The target is a DAPG hydrolase PhiG domain-containing protein from Eubacteriales.

Target sequence: MIFNAGQRKTYKEGEKRIYFEKVPYTEVERVPVPALEIHEKFKDKNYIVTSDVNEYIPGVTAEMVDWWWANMEKGYHLWAPGEHYGFDWIVPPCEVGYEGSVEASYEFDPCNPIPITRLNMSAYPFTDCYEHCWLSTFELEDGDMILVHMYQDEKDGIFWRSVVFLEKEVYEKNGTPFENIPEFPDHMKYESGRLNAFLPQLYELWKGHPDPWENVQYDLTTEQNPDGTWKHIYPNLAPTL

Starting minibinder: MLSEEEREELIIKLLEKHIDDIESLDDAFEYLKKNVGDPKEIREVIKKFLKEKGYPEQFKRRIAMKFFFFFMFRRR

Modelled complex:
């Protein structure tokens, strides 16, 4: 069969291309990291830990990952081909900085984005964290889903941990308390295993490039409060504010 | 009132027609939400359908997650 490259769908303004890329899952070396007892901190609240993915990712630095959260429009589809299709900013970081920025992630659905709001750690205090943390919430019809990515430099890569907290009532309504949703941690393993395949090159390409969005350089490092909880330390540099 | 057997047949029929068309799959999910109702029941039939048809693991994950977010992010 000869591929006919001359036949292209014409896309209307704002219409996303639909492409389904069957890129092989790129396995990175995975080592156990100590499981943080994050579910113990939330078990007396209305949350259930539904995913807890721990990775060591060679060839990526925490600085690159901090940069990534402000620059996802530059290559979101490279992160998890076949599951990430596109990306828009609903509330861009150049307007508000890290906290309160809202991404529209075309994830699992090339036509309907998932809005994801970035949060300061003070909204959901954790007692265990890596040196860097990205915290977000998904606005669900019946409550919250919270996604945490925490990471820190380690030798020639990073330790990486992703945790999903789902409100117990939401979990019980849409699944049973006895059922797992293995597709979510499987997706997170796939995307984390892809970080070293694209992010170092993309970071180096763009770091010296004038950015028309004037994206904020995040410093999503964490600092522990006297009471043992954690907070972000970051410059919130909205260019027009 | 559809029996359990009739609900399963409806779900399978809509999946056979729409599973490969992402835009019309949303309409199928909306119809199933209104006419079957229980997301757990619908999800179990979807999982069985995908397994029996032998879809690749990445495709099955995509559909399962799309269904999950459809029922959780439903704003309209």
């Amino acid at each position: 069969m000869i591929f006919n490259a001359g036949q292209r769908k014409t896309y209307k303004e704002g219409e996303k291309r639909i492409y389904f890329e069957k890129v092989p899952y790129t396995e990175v070396e995975r080592v156990p990291v100590p499981a943080l007892e994050i579910h113990e901190k939330f078990k007396d609240k209305n949350y259930i830990v539904t995913s807890d993915v721990n990775e060591y990712i060679p060839g990526v630095t925490a600085e690159m990952v901090d940069w990534w959260w402000a620059n996802m429009e530059k290559g979101y589809h490279l992160w998890a081909p076949g599951e990430h299709y596109g990306f828009d900013w609903i509330v861009p970081p150049c307007e508000v900085g890290y906290e309160g920025s809202v991404e529209a992630s075309y994830e699992f659905d090339p036509c309907n984005p998932i809005p994801i709001t970035r949060l300061n750690m003070s909204a959901y205090p954790f007692t265990d964290c890596y040196e860097h943390c990205w915290l977000s919430t998904f606005e669900l019809e019946d409550g919250d889903m919270i996604l945490v990515h925490m990471y820190q430099d380690e030798k020639d890569g990073i330790f990486w941990r992703s945790v999903v907290f789902l409100e117990k009532e939401v979990y019980e309504k849409n699944g049973t308390p006895f059922e797992n949703i293995p597709e979510f941690p499987d997706h997170m393993k796939y995307e984390s295993g892809r970080l070293n395949a694209f992010l170092p090159q993309l970071y180096e390409l763009w770091k010296g490039h004038p950015d028309p969005w004037e994206n904020v350089q995040y410093d999503l490092t964490t600092e522990q409060n006297p009471d043992g909880t954690w907070k972000h330390i970051y410059p919130n540099l909205a260019p027009t504010l | 009132m559809l029996s359990e057997e009739e609900r399963e047949e409806l779900i399978i029929k809509l999946l056979e027609k729409h599973i490969d068309d992402i835009e019309s799959l949303d309409d199928a999910f909306e119809y199933l939400k209104k006419n079957v109702g229980d997301p757990k029941e619908i999800r179990e039939v979807i999982k069985k359908f995908l397994k029996e048809k032998g879809y690749p693991e990445q495709f099955k994950r995509r559909i399962a997650m799309k269904f999950f977010f459809f029922f959780m992010f439903r704003r309209r």

All structures here are computed, so every effect on binding is a prediction rather than a measurement.

Once R62V/F68P/F71Y/F73M is introduced, the binder is predicted to bind far more loosely than the start, which remains the running best. No reliable pose emerges. Valine cannot keep binder R62's hydrogen bond to target Y85, and proline probably distorts helix 4 where F68 rested on target M145 and I181.

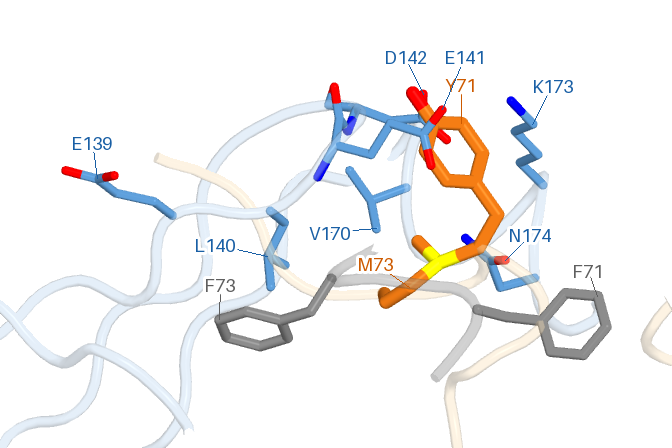
F71Y and F73M overlaid on the earlier pose near target E139, L140 and E141, with old side chains gray, new ones orange and target residues blue. Here and below, any dashes link polar atoms that lie close in one sampled model; the description keeps to bonds found in a majority of the models.

With D26E/R61H/A64S/F73D, the binder is expected to bind far less readily and cannot be placed with confidence. Histidine is a poor substitute in binder R61's salt bridge to target E83, while binder D73 puts a charge where phenylalanine met the target's hydrophobic I114, F138 and L140. Either could be costly.

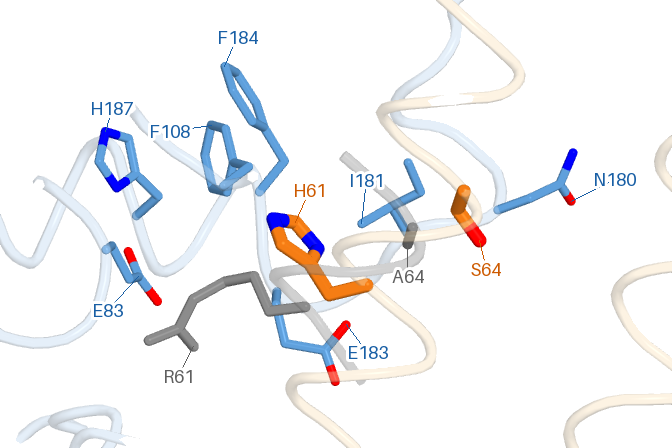
R61H and A64S, with target E83, E183 and H187.

The predicted interface for E23Q/Q58K/R62H/F69L is far worse than that of the running best, and the pose is uncertain. Binder Q58 had hydrogen-bonded to target E83 and the P81 backbone, and binder F69 had covered target F108, I114 and M145. Helix 4 may be losing polar and hydrophobic anchors together.

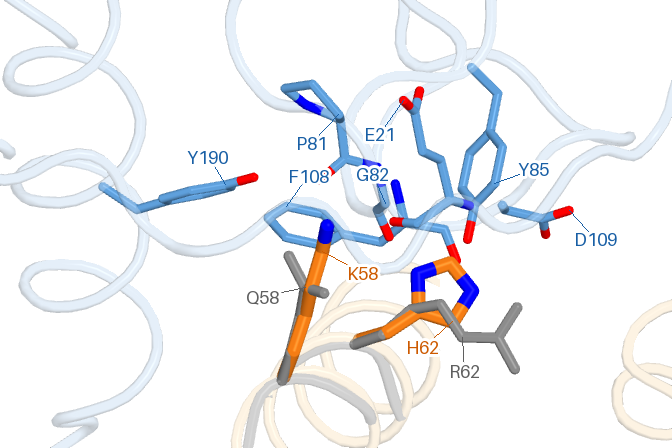
R62H and Q58K overlaid on the earlier pose, with target P81, Y85 and F108.

Once P39M/A64V/F73M/R74K is in place, the modelled binder holds far more tightly, and this variant becomes the running best. On helix 3, M39 reaches target P177, where proline made no lasting contact. On helix 4, the larger V64 adds target I181. In the binder's tail, M73 touches fewer residues than phenylalanine did, but K74 gains a backbone hydrogen bond and a salt bridge with target E139.

Binder K40 also pairs with target E179, and binder R43 bonds to the target backbone at P177 and E179. Engaging both helix 3 and the tail plausibly explains the gain, though no substitution is isolated.

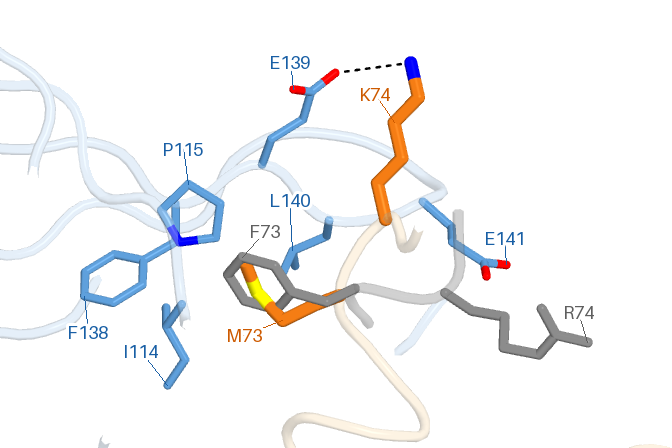
F73M and R74K, with target F138, E139 and E141.

Carrying D20I/F59D/F69Y/M72Q, the binder is predicted to bind far less readily. Binder F69 had sat among target F108, I114, F138, M145 and F184. In a shifted pose, tyrosine lies against target N112 and P113 instead, perhaps because its hydroxyl suits that oily patch poorly. Binder Q72 keeps its backbone bond to target E141 but loses methionine's packing. Binder positions 20 and 59 stay out of steady contact.

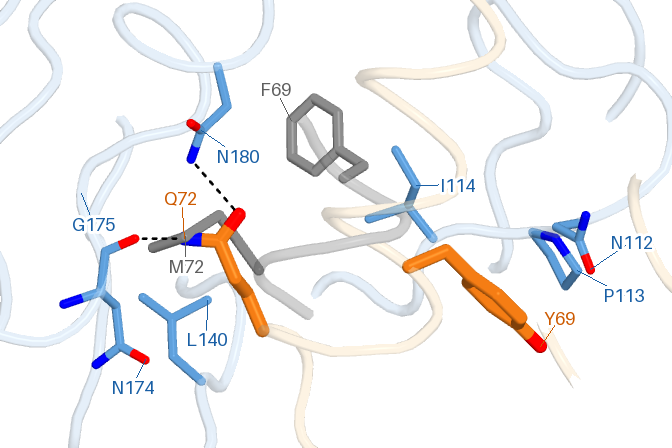
M72Q and F69Y, with target N112, P113, L140 and N174.

For E44A/Q58H/M72H/K74M, the computed interface falls far below that of the running best. Binder H58 lacks glutamine's hydrogen bonds to target P81, E83 and Y190, and binder H72 gives up packing against target L140, P177 and F178. Uncharged M74 leaves target E139 as the binder moves, so the damage probably has several sources.

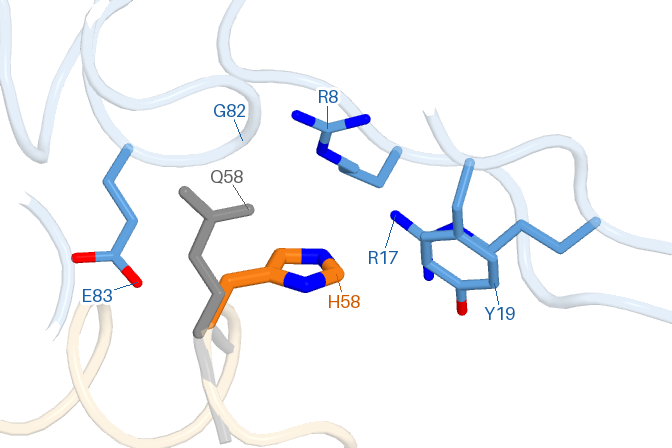
Q58H, with the old binder overlaid on the new pose near target G82 and E83.

Once I22D/E44N/K47R/K60Q is made, predicted binding is tighter, and the variant takes over as the running best. On helix 3, R47 keeps lysine's hydrogen bond to the target's N180 backbone and adds a salt bridge to target E183. Arginine's broad, charged tip can serve both partners, making it a plausible but unproven source of the gain. Binder D22 still touches target P110 but sits near the like-charged target D109. Binder N44 and Q60 make no stable contact.

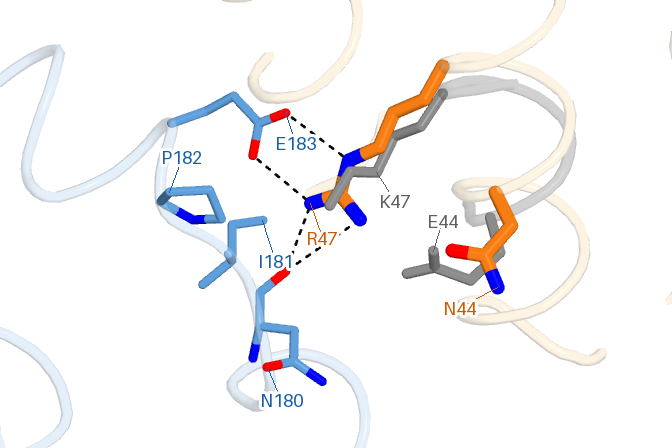
K47R and E44N, with target N180 and E183.

With D22A/R43K/R62I/K74F, the binder is expected to engage far less readily. Binder I62 packs against target F3, E83 and F108 but cannot supply arginine's hydrogen bonds, and binder F74 loses both bonds to target E139. These losses seem to outweigh any relief from removing the binder's acid beside target D109.

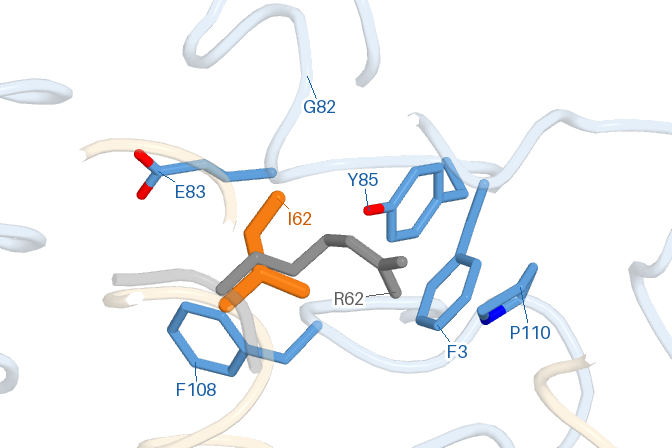
R62I, with target F3, E83, Y85 and F108.

The modelled interface of M39E/R61K/R62W/F68M is far poorer than that of the running best, with no dependable pose to interpret. Binder F68 had nestled among target P177, F178, I181 and F184. Methionine may fill that space less well, and tryptophan may be too bulky where binder R62 met target Y85.

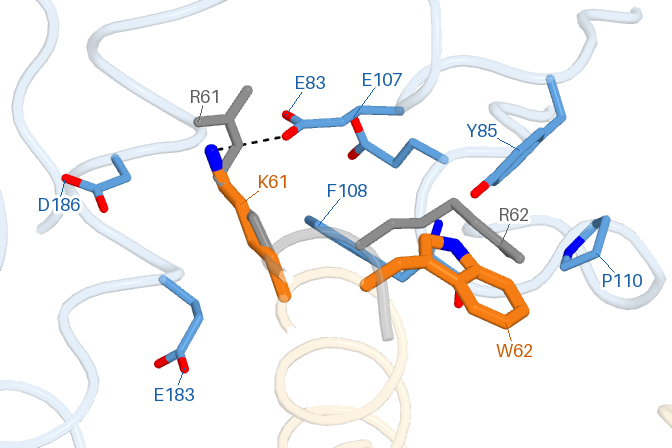
R62W and R61K, with target E83, Y85, F108 and D186.

Once D26Q/R43N/R47N/K74R is applied, the predicted hold is far looser. Binder R74 preserves lysine's contacts with target E139, and binder Q26 still bonds to target N112, which points toward helix 3. Its two new asparagines reach the target's N180 backbone, but these short, neutral side chains lose the arginines' links to target P177, E179 and E183.

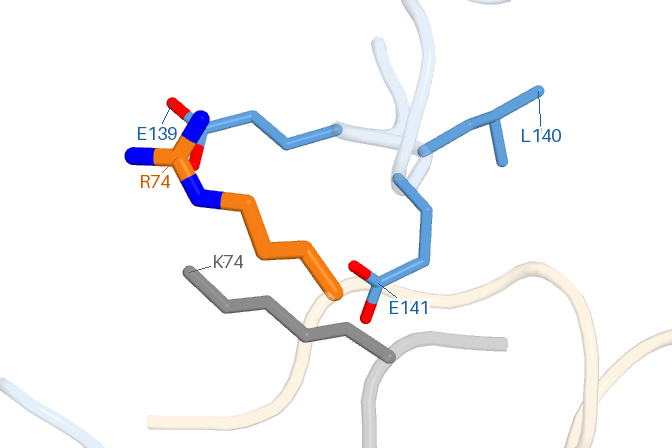
K74R, with target E139, L140 and E141.

Bearing R43E/R62L/K74M/R76E, the binder is computed to bind far less readily and finds no convincing pose. Four positive charges disappear and two negative ones arrive, probably a bad match for this acidic target surface. Glutamate also cannot donate the hydrogen bonds that binder R43 gave the target backbone.

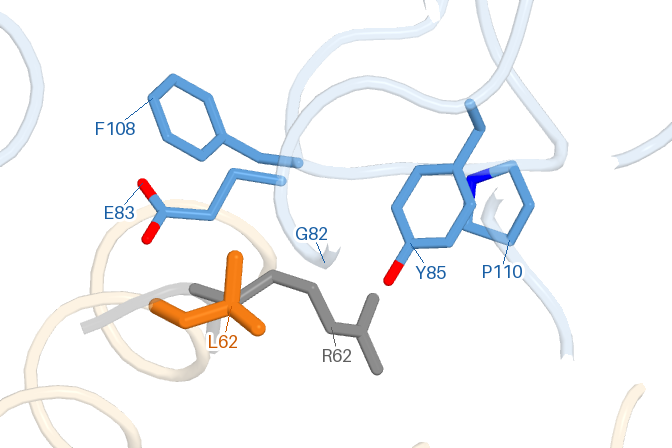
R62L overlaid on the earlier pose, with target E83, Y85 and F108.

The interface predicted for D22S/Y31K/K34E/K66M is much worse than that of the running best. Binder M66 still lies against target F108 and D109 but lacks lysine's salt bridge to the latter, suggesting that packing alone is insufficient here. The pose shifts, and binder D26 loses its bond to target N112. Positions 31 and 34 on helix 2 have no steady target partners, so contacts cannot explain any part they play.

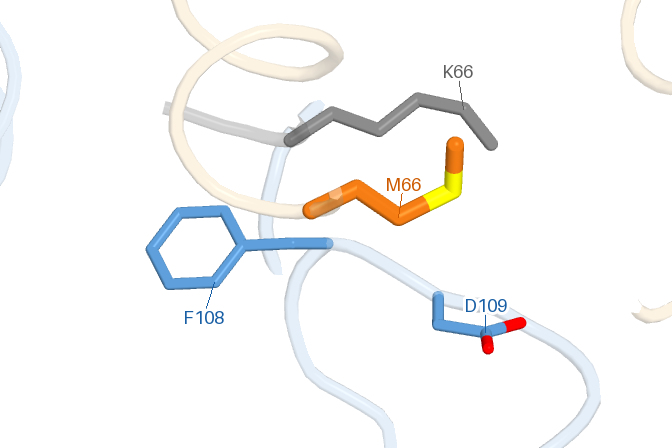
K66M, with target F108 and D109.

Once the binder takes on D22S/D26N/R43A/K66F, it is expected to bind far more loosely. Removing two binder acids near target D109 looks helpful, and binder N26 even hydrogen-bonds to it. However, binder F66 cannot form the salt bridge to that aspartate, and binder A43 loses the bonds to the target backbone. Those costs apparently dominate.

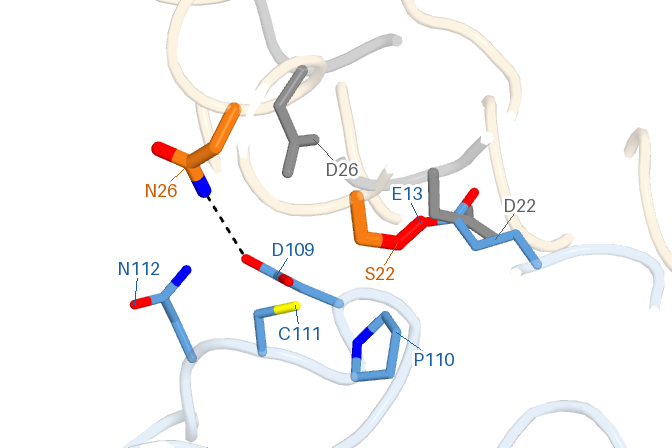
D22S and D26N, with target D109, P110 and N112.

With M39Q/R47L/F68R/M73Y, the modelled binder attaches far less readily and changes pose. Binder Y73 gains hydrophobic contacts, and binder R68 pairs with target E179. Yet most of the old phenylalanine's packing is gone, as are binder R47's bonds to target N180 and E183. A new salt bridge does not by itself signal a better interface.

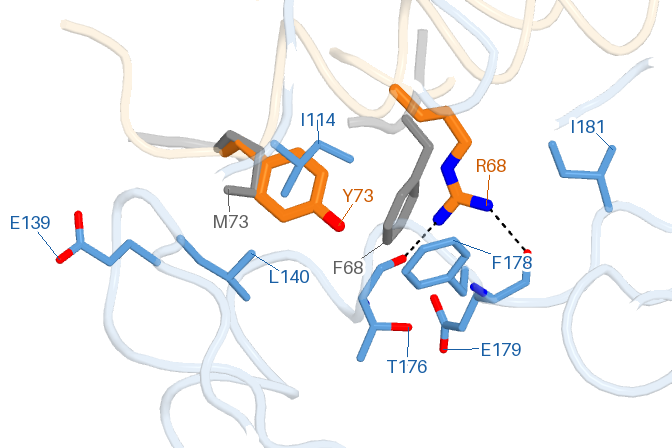
M73Y and F68R, with target I114, L140, E179 and I181.

For D26N/R61L/R62K/F69D, the computed interface is far weaker than that of the running best, and no trustworthy pose appears. Leucine cannot maintain binder R61's salt bridge to target E83. Binder D69 would also bring a charge into the hydrophobic patch around target F108 and F184, where shedding its water is probably costly.

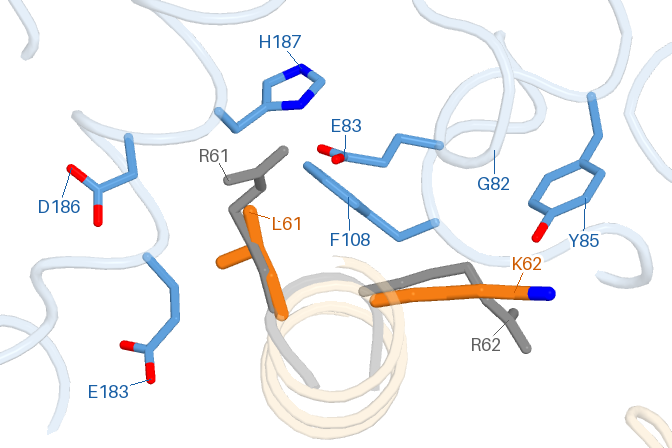
R61L and R62K overlaid on the earlier pose, with target E83, Y85, F108 and D186.

Once E23D/Q58L/K66T/F68W is introduced, binding is predicted to be far looser. Binder L58 loses glutamine's hydrogen bonds, and binder T66 touches target D109 without a salt bridge. In the shifted pose, binder W68 leaves target F178, I181 and F184 for G175, T176 and M145, possibly because the larger ring fits the original site poorly.

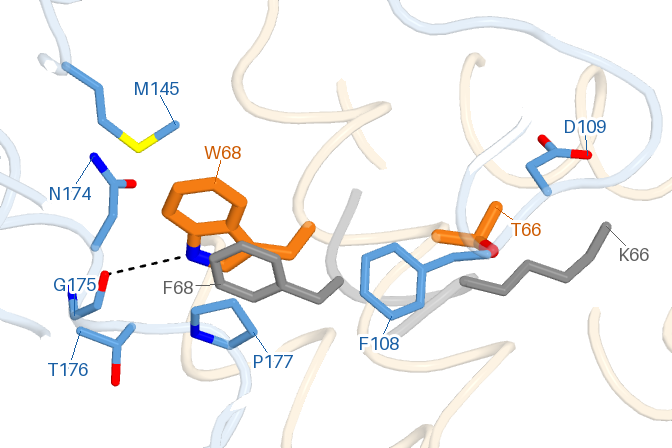
F68W and K66T, with target D109, M145, G175 and T176.

With R61N/R62A/M65L/M73L, the binder is expected to bind far less readily. Binder L65 retains most of methionine's packing, but binder N61 and A62 no longer bond to target E83 and Y85. The pose moves, and helix 3 loses its bonds to target P177 and E179. Removing the two long arginines is the likelier cause.

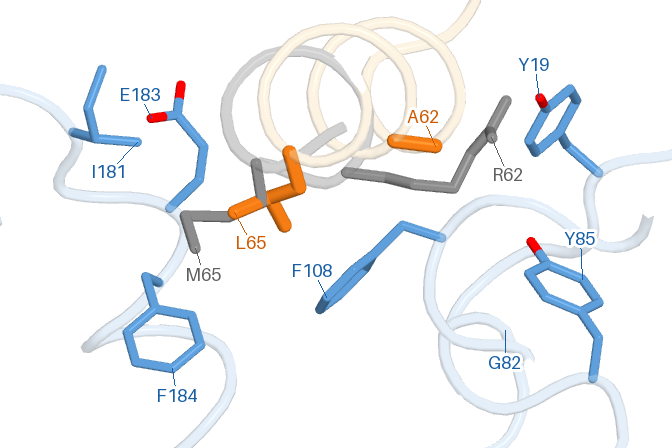
M65L and R62A, with target Y85, F108, E183 and F184.

The modelled interface of D22V/D26Y/F68H/K74N is far worse than that of the running best. Binder H68, smaller and more polar than phenylalanine, keeps only target I181. Binder N74 trades target E139 for a hydrogen bond to target E141, while binder V22 and Y26 merely graze the surface. Lost packing and lost charge pairing probably both contribute.

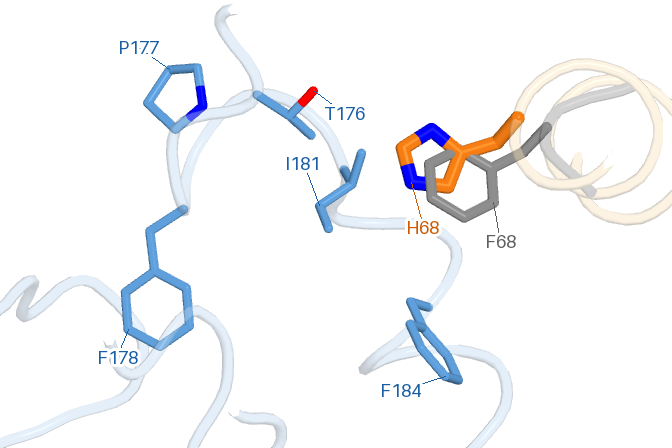
F68H, with target P177, F178, I181 and F184.

The best design overall combines P39M/A64V/F73M/R74K with I22D/E44N/K47R/K60Q. It is predicted to bind far better than the start, through a confidently modelled interface.

Final sequence: MLSEEEREELIIKLLEKHIDDDESLDDAFEYLKKNVGDMKEIRNVIRKFLKEKGYPEQFQRRIVMKFFFFFMMKRR

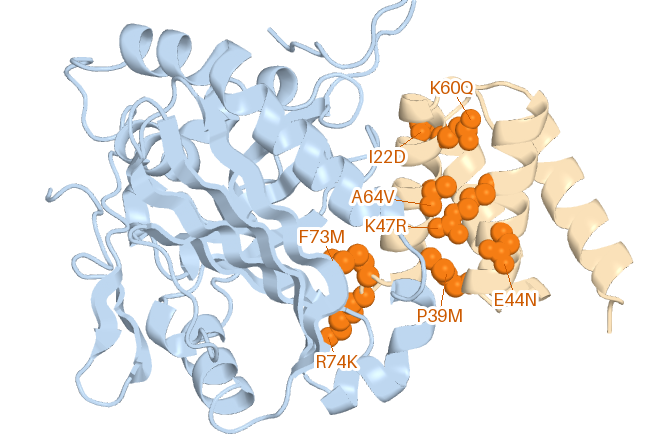
The final complex, with the target pale blue, the binder pale orange and the side chains that differ from the start as orange spheres.

The predictions favor a hydrophobic center ringed by positive side chains, although the substitutions come in groups and each position's role is inferred. Helix 4 supplies the center, with M65, F68, F69 and M72 covering the patch around target F108, F138, F178 and F184. Phenylalanine is preferred at binder positions 68 and 69, and methionine at 72.

Around that center, the models favor binder K40, R47, R61, K66 and K74 paired with target E179, E183, E83, D109 and E139, respectively. Binder R43, Q58 and R62 add hydrogen bonds, and binder M39 offers a nonpolar contact to target P177. The predictions argue against shortening or neutralizing the basic side chains, adding acids in their place, or putting polar groups, oversized rings or proline into the hydrophobic face of helix 4.